# Reading a minibinder's interface with a Branchiostoma receptor

An aspartate sits in a loop between two target helices, where a binder's arginine and lysine can both reach its negative charge. The target is tumor necrosis factor receptor superfamily member 10A-like from Branchiostoma, possibly a single domain of it, and the binder is a 92-residue minibinder.

Target sequence: MEENEEKADVQKYFDKVINEVSHKWDDLARKLGFNENNIKGIKTDQPDQDHRCREVLDRWRNREGRKATLQVLKQALINIDEQATAESLEGA

Starting binder: SLEEKLLEEELNEIRKILLPLYRIFARIVKRNGLTEDEARKMFKQAQAGDDVQWAEEYIKNFSPEDQEIVRKLLRIVIILSKRLREIKELLQ

Computed backbone of the complex, before any changes:
Amino acid sequence: MEENEEKADVQKYFDKVINEVSHKWDDLARKLGFNENNIKGIKTDQPDQDHRCREVLDRWRNREGRKATLQVLKQALINIDEQATAESLEGA
Amino acid sequence: SLEEKLLEEELNEIRKILLPLYRIFARIVKRNGLTEDEARKMFKQAQAGDDVQWAEEYIKNFSPEDQEIVRKLLRIVIILSKRLREIKELLQ
Repeated sequence: MEENEEKADVQKYFDKVINEVSHKWDDLARKLGFNENNIKGIKTDQPDQDHRCREVLDRWRNREGRKATLQVLKQALINIDEQATAESLEGA
Repeated sequence: SLEEKLLEEELNEIRKILLPLYRIFARIVKRNGLTEDEARKMFKQAQAGDDVQWAEEYIKNFSPEDQEIVRKLLRIVIILSKRLREIKELLQ
């Protein structure tokens, strides 16, 4: 219980995800539970793929709180066929 | 439908195979002097492509045995990734 909170902050992995998969930011968003209206808004409001990918990750983390775990992020990456990136994240 | 369920099951099994395949592949290329970043780049290129000729520049200084192992591993990645893309189209 207690260890889950201090070890589970997924935000520290966001830079690596952005660096490696930002070109698939919309596919990642879909696997993190974003609908097409959300994706259209992010595309309109953010200037490039890197900013769009960060916006997806930030909104996901804020929306899910404690449920925004490394395991969920790794599974989303696997589900967009980014197994190498998923494996590279700590906790594999 | 039953066909869709079988396709979804096959999709998930391919994703499960690609993880350890990456681990083995990454170990071999790193023992021959490539970085983790280069290993990820090569693996992703195989996932998106249809041949292994591009890999020759990366592996030209590997041992002859490891060159052959890498060629075989990359061909397997190509085959699995092509089937993965085919299944995704069938499920659309």

The aspartate is target D81, and its partners are binder R15 and K88. All structures and binding changes here are computed, with none measured. Each variant is made from, and compared with, the current lead, meaning the best design so far.

## Around target E20 and the D81 loop

Problem: Does K44I with K88I strengthen how the binder holds onto the target?

Solution: No, predicted binding gets far weaker. Binder K44, on helix 2, forms salt bridges with target E20 and E82 and a hydrogen bond to the E20 backbone. Binder K88, on helix 4, pairs with target D81. Isoleucine offers neither charge nor a side-chain hydrogen bond, which may be why the variant cannot be placed reliably on the target.

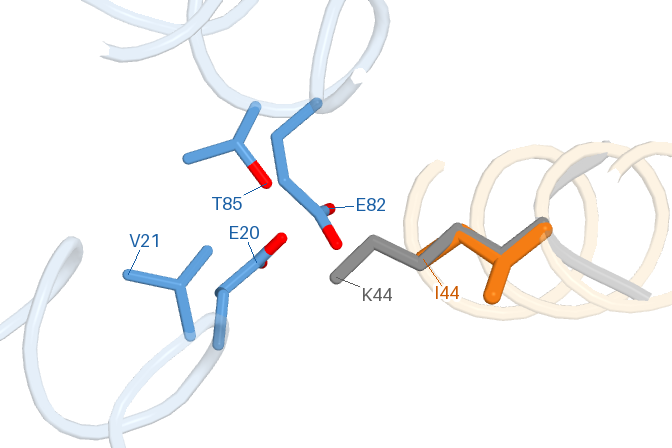
K44I is laid onto the earlier design's pose, with the old side chain gray, the new one orange and target E20, V21, E82 and T85 blue. The close-ups each come from a single predicted structure, whose polar contacts are dashed; the text goes by what most predictions agree on, which may be fewer bonds.

Problem: Is the R15K, L84M variant a stronger binder?

Solution: No, it is predicted to be far weaker. Binder R15, on helix 1, rests against target I78 and N79, hydrogen-bonds to the N79 backbone and pairs with D81, which binder L84 also touches. The variant has no dependable bound arrangement despite keeping the charge, and either edit could be responsible.

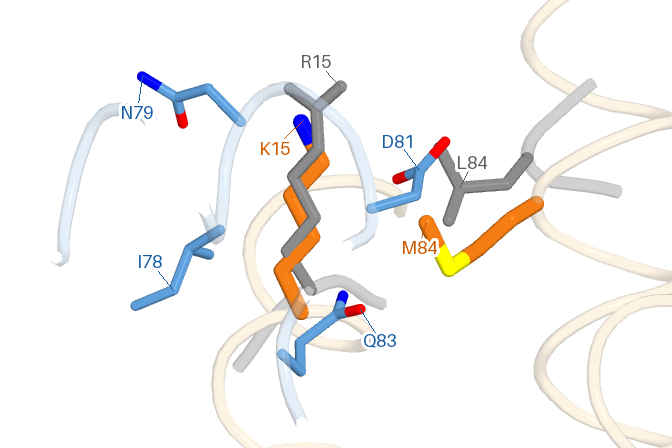
R15K and L84M appear with target I78, N79, D81 and Q83.

Problem: Predict the consequence of R40W for target engagement.

Solution: Probably far weaker engagement. Binder R40, on helix 2, lies against target E20, A84 and S88 and forms a salt bridge with E20. With tryptophan, no convincing complex emerges, perhaps because its broad, rigid rings cannot fit where a flexible arginine does.

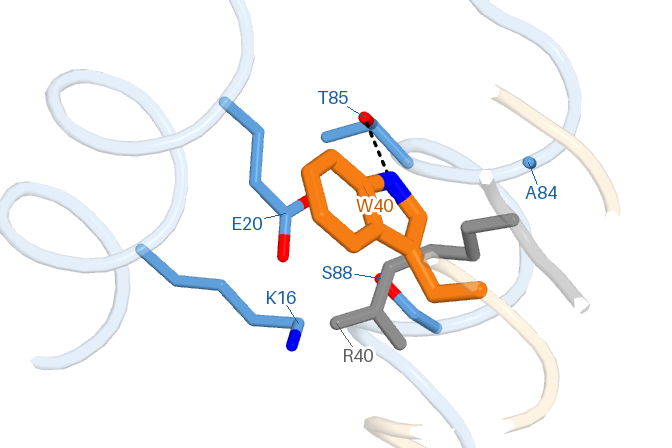
R40W is shown among target K16, E20, A84 and S88.

Problem: Does R15M strengthen the binder's hold?

Solution: No, predicted binding stays roughly where it was. Methionine still touches target N79 but gives up the I78 contact, hydrogen bond and salt bridge. Binder Q47 and L84 also lose contacts with target D81. New packing, of binder L19 against target E87 and binder E36 against target S88, may compensate.

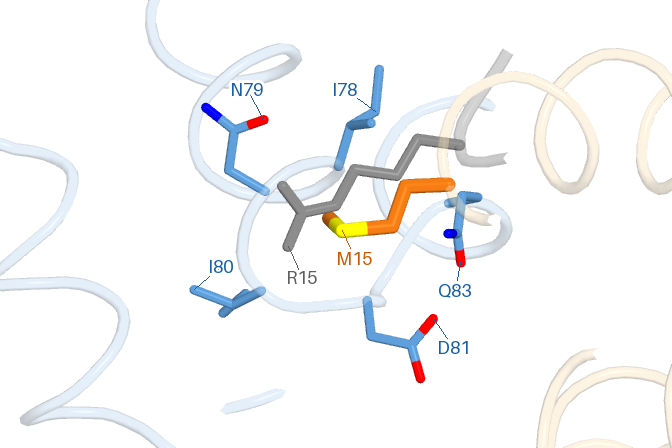
R15M appears beside target I78, N79, D81 and Q83.

Problem: Is the R15K, K88H variant a stronger binder?

Solution: No, it is modelled as far weaker. Both original residues form salt bridges with target D81, and the variant's position on the target is uncertain. Lysine has fewer hydrogen-bonding options than arginine, and histidine is mostly uncharged, so either edit could disturb the pairing.

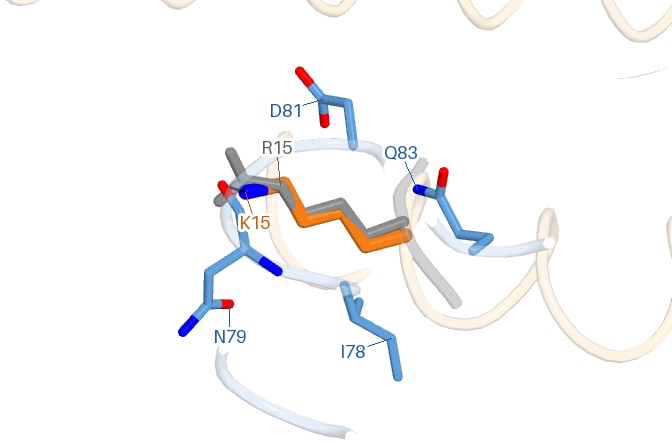
R15K is shown with target I78, N79, D81 and Q83.

## Along binder helix 4

Problem: Predict the consequence of L84I for target engagement.

Solution: Probably far stronger engagement, and this variant becomes the current lead. Isoleucine sits against target D81 as leucine does, while binder R15 gains a backbone hydrogen bond with target Q83. Branching closer to the backbone may seat the helix more favorably, though the contacts only partly explain so large a gain.

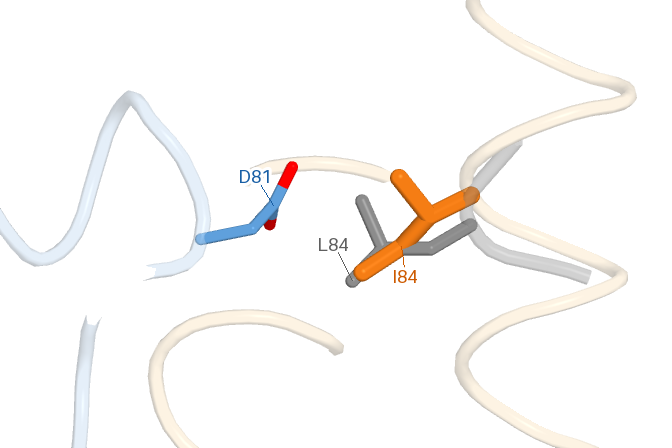
L84I appears next to target D81.

Problem: Does I76L strengthen how the binder holds onto the target?

Solution: No, computed binding stays about the same. Neither side chain makes lasting contact with the target from this helix 4 position, so the swap probably leaves the interface undisturbed. The current lead keeps I76.

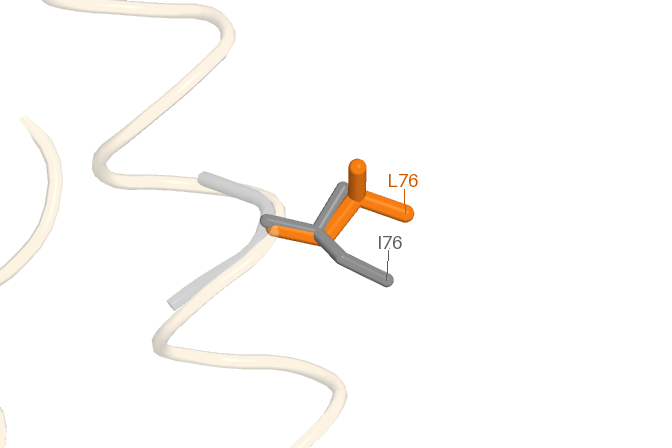
I76L is shown with no target residue near enough to draw.

## Facing target E20 and the A84 helix

Problem: Is the R40L variant a stronger binder?

Solution: No, it is expected to bind about as well. Leucine keeps the packing against target E20 and A84 but loses the E20 salt bridge and the S88 contact. It also removes a positive charge near target K16, which may offset those losses.

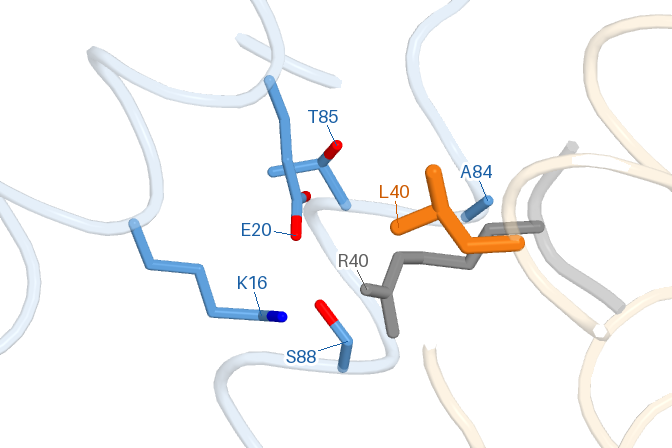
R40L appears among target K16, E20, A84 and S88.

Problem: Predict the consequence of Y22W with R40Y for target engagement.

Solution: Probably far weaker engagement. Binder Y22, on helix 1, covers target A84 and E87, and binder R40 also reaches A84. The variant yields no trustworthy bound structure. Bulkier rings may crowd this shared patch, but the two edits' effects cannot be separated.

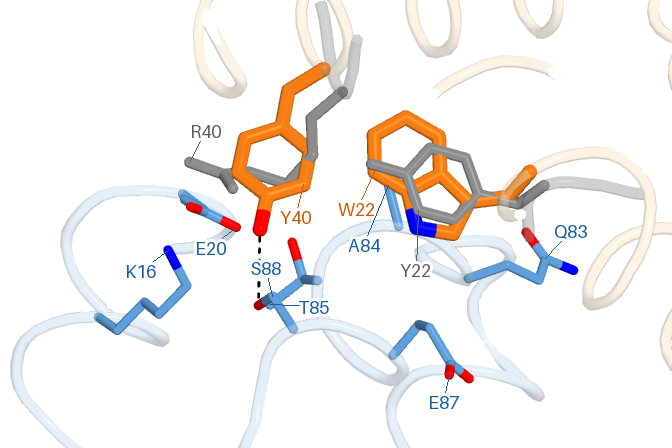
R40Y and Y22W are shown with target E20, Q83, A84, E87 and S88.

## Binder helix 1 beside target I78

Problem: Does R15T strengthen the binder's hold?

Solution: No, predicted binding gets weaker. Threonine touches target I78 and hydrogen-bonds to D81, but the salt bridge, the N79 contacts and the backbone bond with Q83 disappear. Since uncharged methionine is tolerated in the starting design, lost reach may matter more than lost charge.

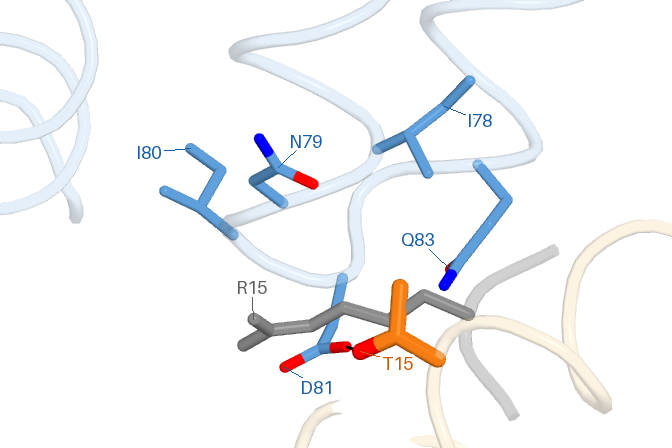
R15T appears beside target I78, N79, D81 and Q83.

Problem: Is the binder variant with K16Q and L21I stronger?

Solution: Yes, it is predicted to be stronger, and both edits join the current lead. Binder Q16 hydrogen-bonds to target Q75, whereas the lysine has no stable partner. Binder position 21 makes no persistent contact either way. Elsewhere, binder R40 loses its proximity to target K16 and its packing against S88, and binder K44 loses its bond to the target E20 backbone. The new hydrogen bond may help, but neither edit is tested alone.

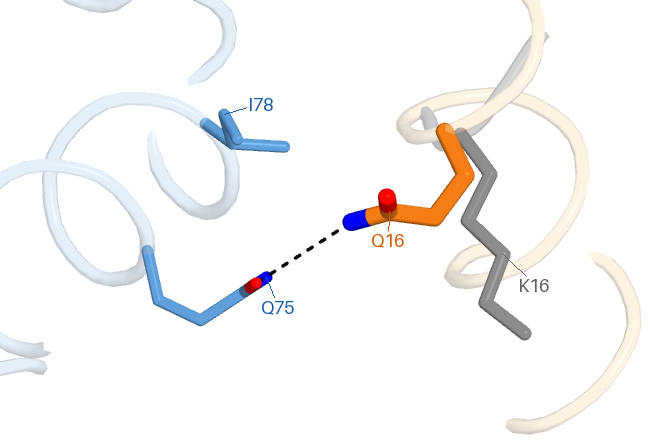
Binder K16Q is shown with target Q75 and I78.

## The target surface from Q83 to S88

Problem: Predict the consequence of R40V for target engagement.

Solution: Probably stronger engagement, so V40 is carried forward. Valine keeps the contact with target A84 and lets go of E20. Along helix 2, binder E36 now meets target S88, binder F43 meets target A84, and binder D37 forms a salt bridge with target K16. A compact side chain may let the helix settle closer, outweighing the contacts lost between binder R15 and target I78 and between binder Q16 and target Q75.

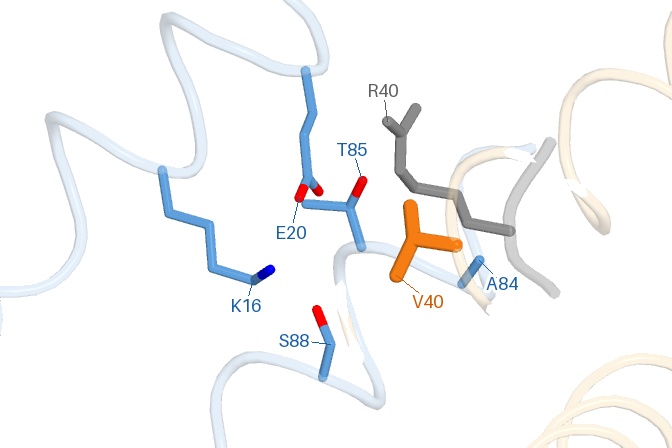
R40V appears among target K16, E20, A84 and S88.

Problem: Does Y22I strengthen how the binder holds onto the target?

Solution: No, modelled binding gets far weaker. Isoleucine still touches target A84 and E87, while binder R15 regains target I78 and loses its backbone bond with Q83. These shifts hardly explain the size of the drop. Tyrosine's flat ring may simply cover this surface better.

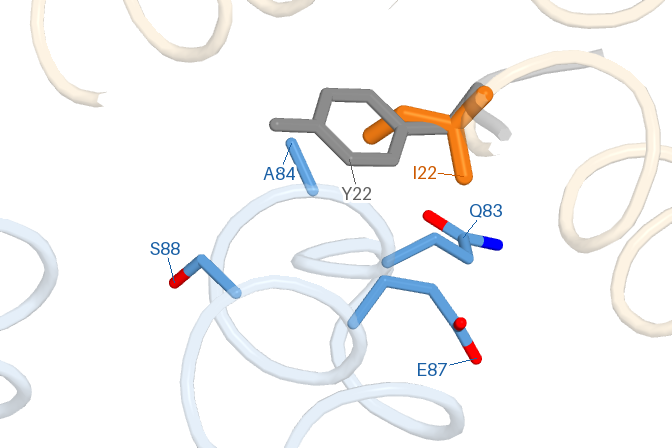
Y22I is shown against target Q83, A84, E87 and S88.

Problem: Is the L19E, K88D variant a stronger binder?

Solution: No, it is predicted to be far weaker. Binder L19 lies across target I78, Q83 and E87. Glutamate keeps only the I78 packing and puts negative charge beside E87. Binder D88 replaces the salt bridge to target D81 with another pairing of like charges, and binder R15 loses its backbone bond with target Q83. Repulsion at either site is a plausible cause.

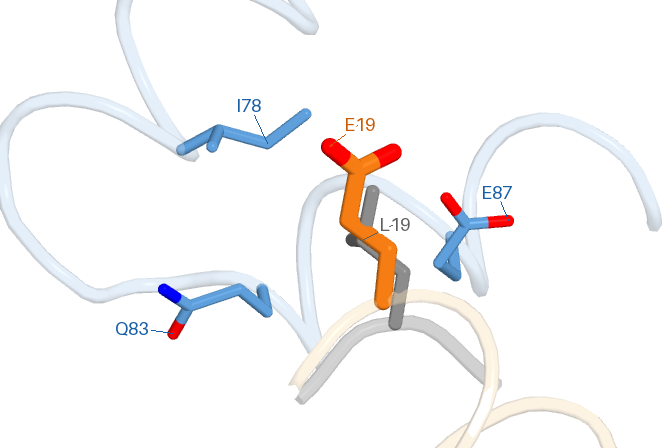
L19E appears with target I78, Q83 and E87.

## Along binder helices 1 and 2

Problem: Predict the consequence of L6A for target engagement.

Solution: Probably no change in engagement. Neither leucine nor alanine at this early helix 1 position contacts the target consistently, so trimming it likely costs the interface little. The current lead keeps L6.

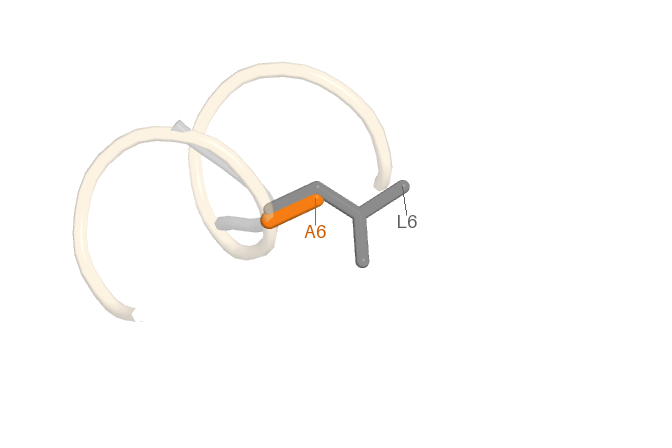
L6A is shown with no target residue close enough to include.

Problem: Does L19I with E36D strengthen the binder's hold?

Solution: No, predicted binding stays roughly where it was, and neither edit is kept. Binder I19 retains target I78 and E87 but loses Q83, and the shorter binder D36 no longer reaches target S88. Binder R23 also stops packing against target E87. These particular contacts appear dispensable here.

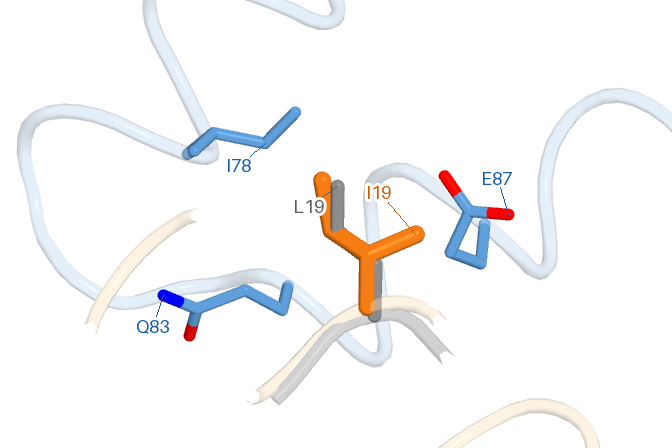
L19I appears with target I78, Q83 and E87.

## The whole interface

The best design overall carries K16Q, L21I, R40V and L84I, and is predicted to bind far better than the start, with a confidently modelled interface.

Final binder: SLEEKLLEEELNEIRQILLPIYRIFARIVKRNGLTEDEAVKMFKQAQAGDDVQWAEEYIKNFSPEDQEIVRKLLRIVIILSKRIREIKELLQ

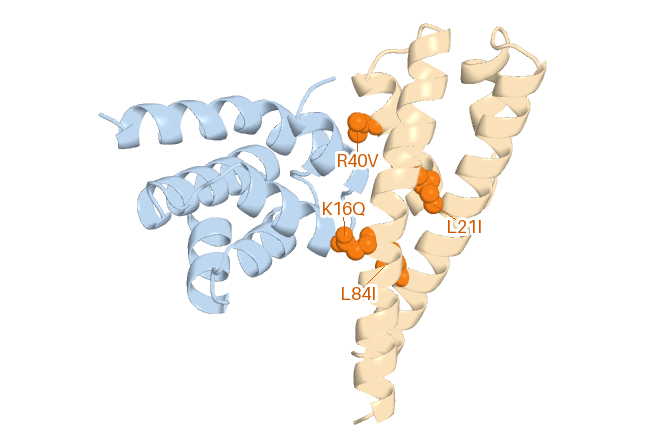
The final complex shows the target in pale blue and the binder in pale orange, with side chains that differ from the start as orange spheres.

Around the target's acidic loop, the predictions favor keeping positive partners: binder R15 and K88 for target D81, and binder K44 for target E82. The evidence for the lysines comes only from paired edits, and position 15 seems to need reach, tolerating methionine but not threonine. Isoleucine is strongly preferred to leucine at binder position 84, while binder Q47 supplies hydrogen bonds to target D81 and Q83.

Over target I78, A84 and E87, the predictions favor closely fitted packing: leucine or isoleucine at binder position 19, tyrosine at 22 and a compact valine at 40, with F43 alongside. Salt bridges flank this patch, from binder R23 to target E87 and from binder D37 to target K16.

The edits to avoid are tryptophan at binder position 40 and isoleucine at 22. Paired edits also warn against lysine at 15, bulkier rings at 22 and 40 together, removing the lysines at 44 and 88, and placing new acidic side chains opposite target D81 and E87.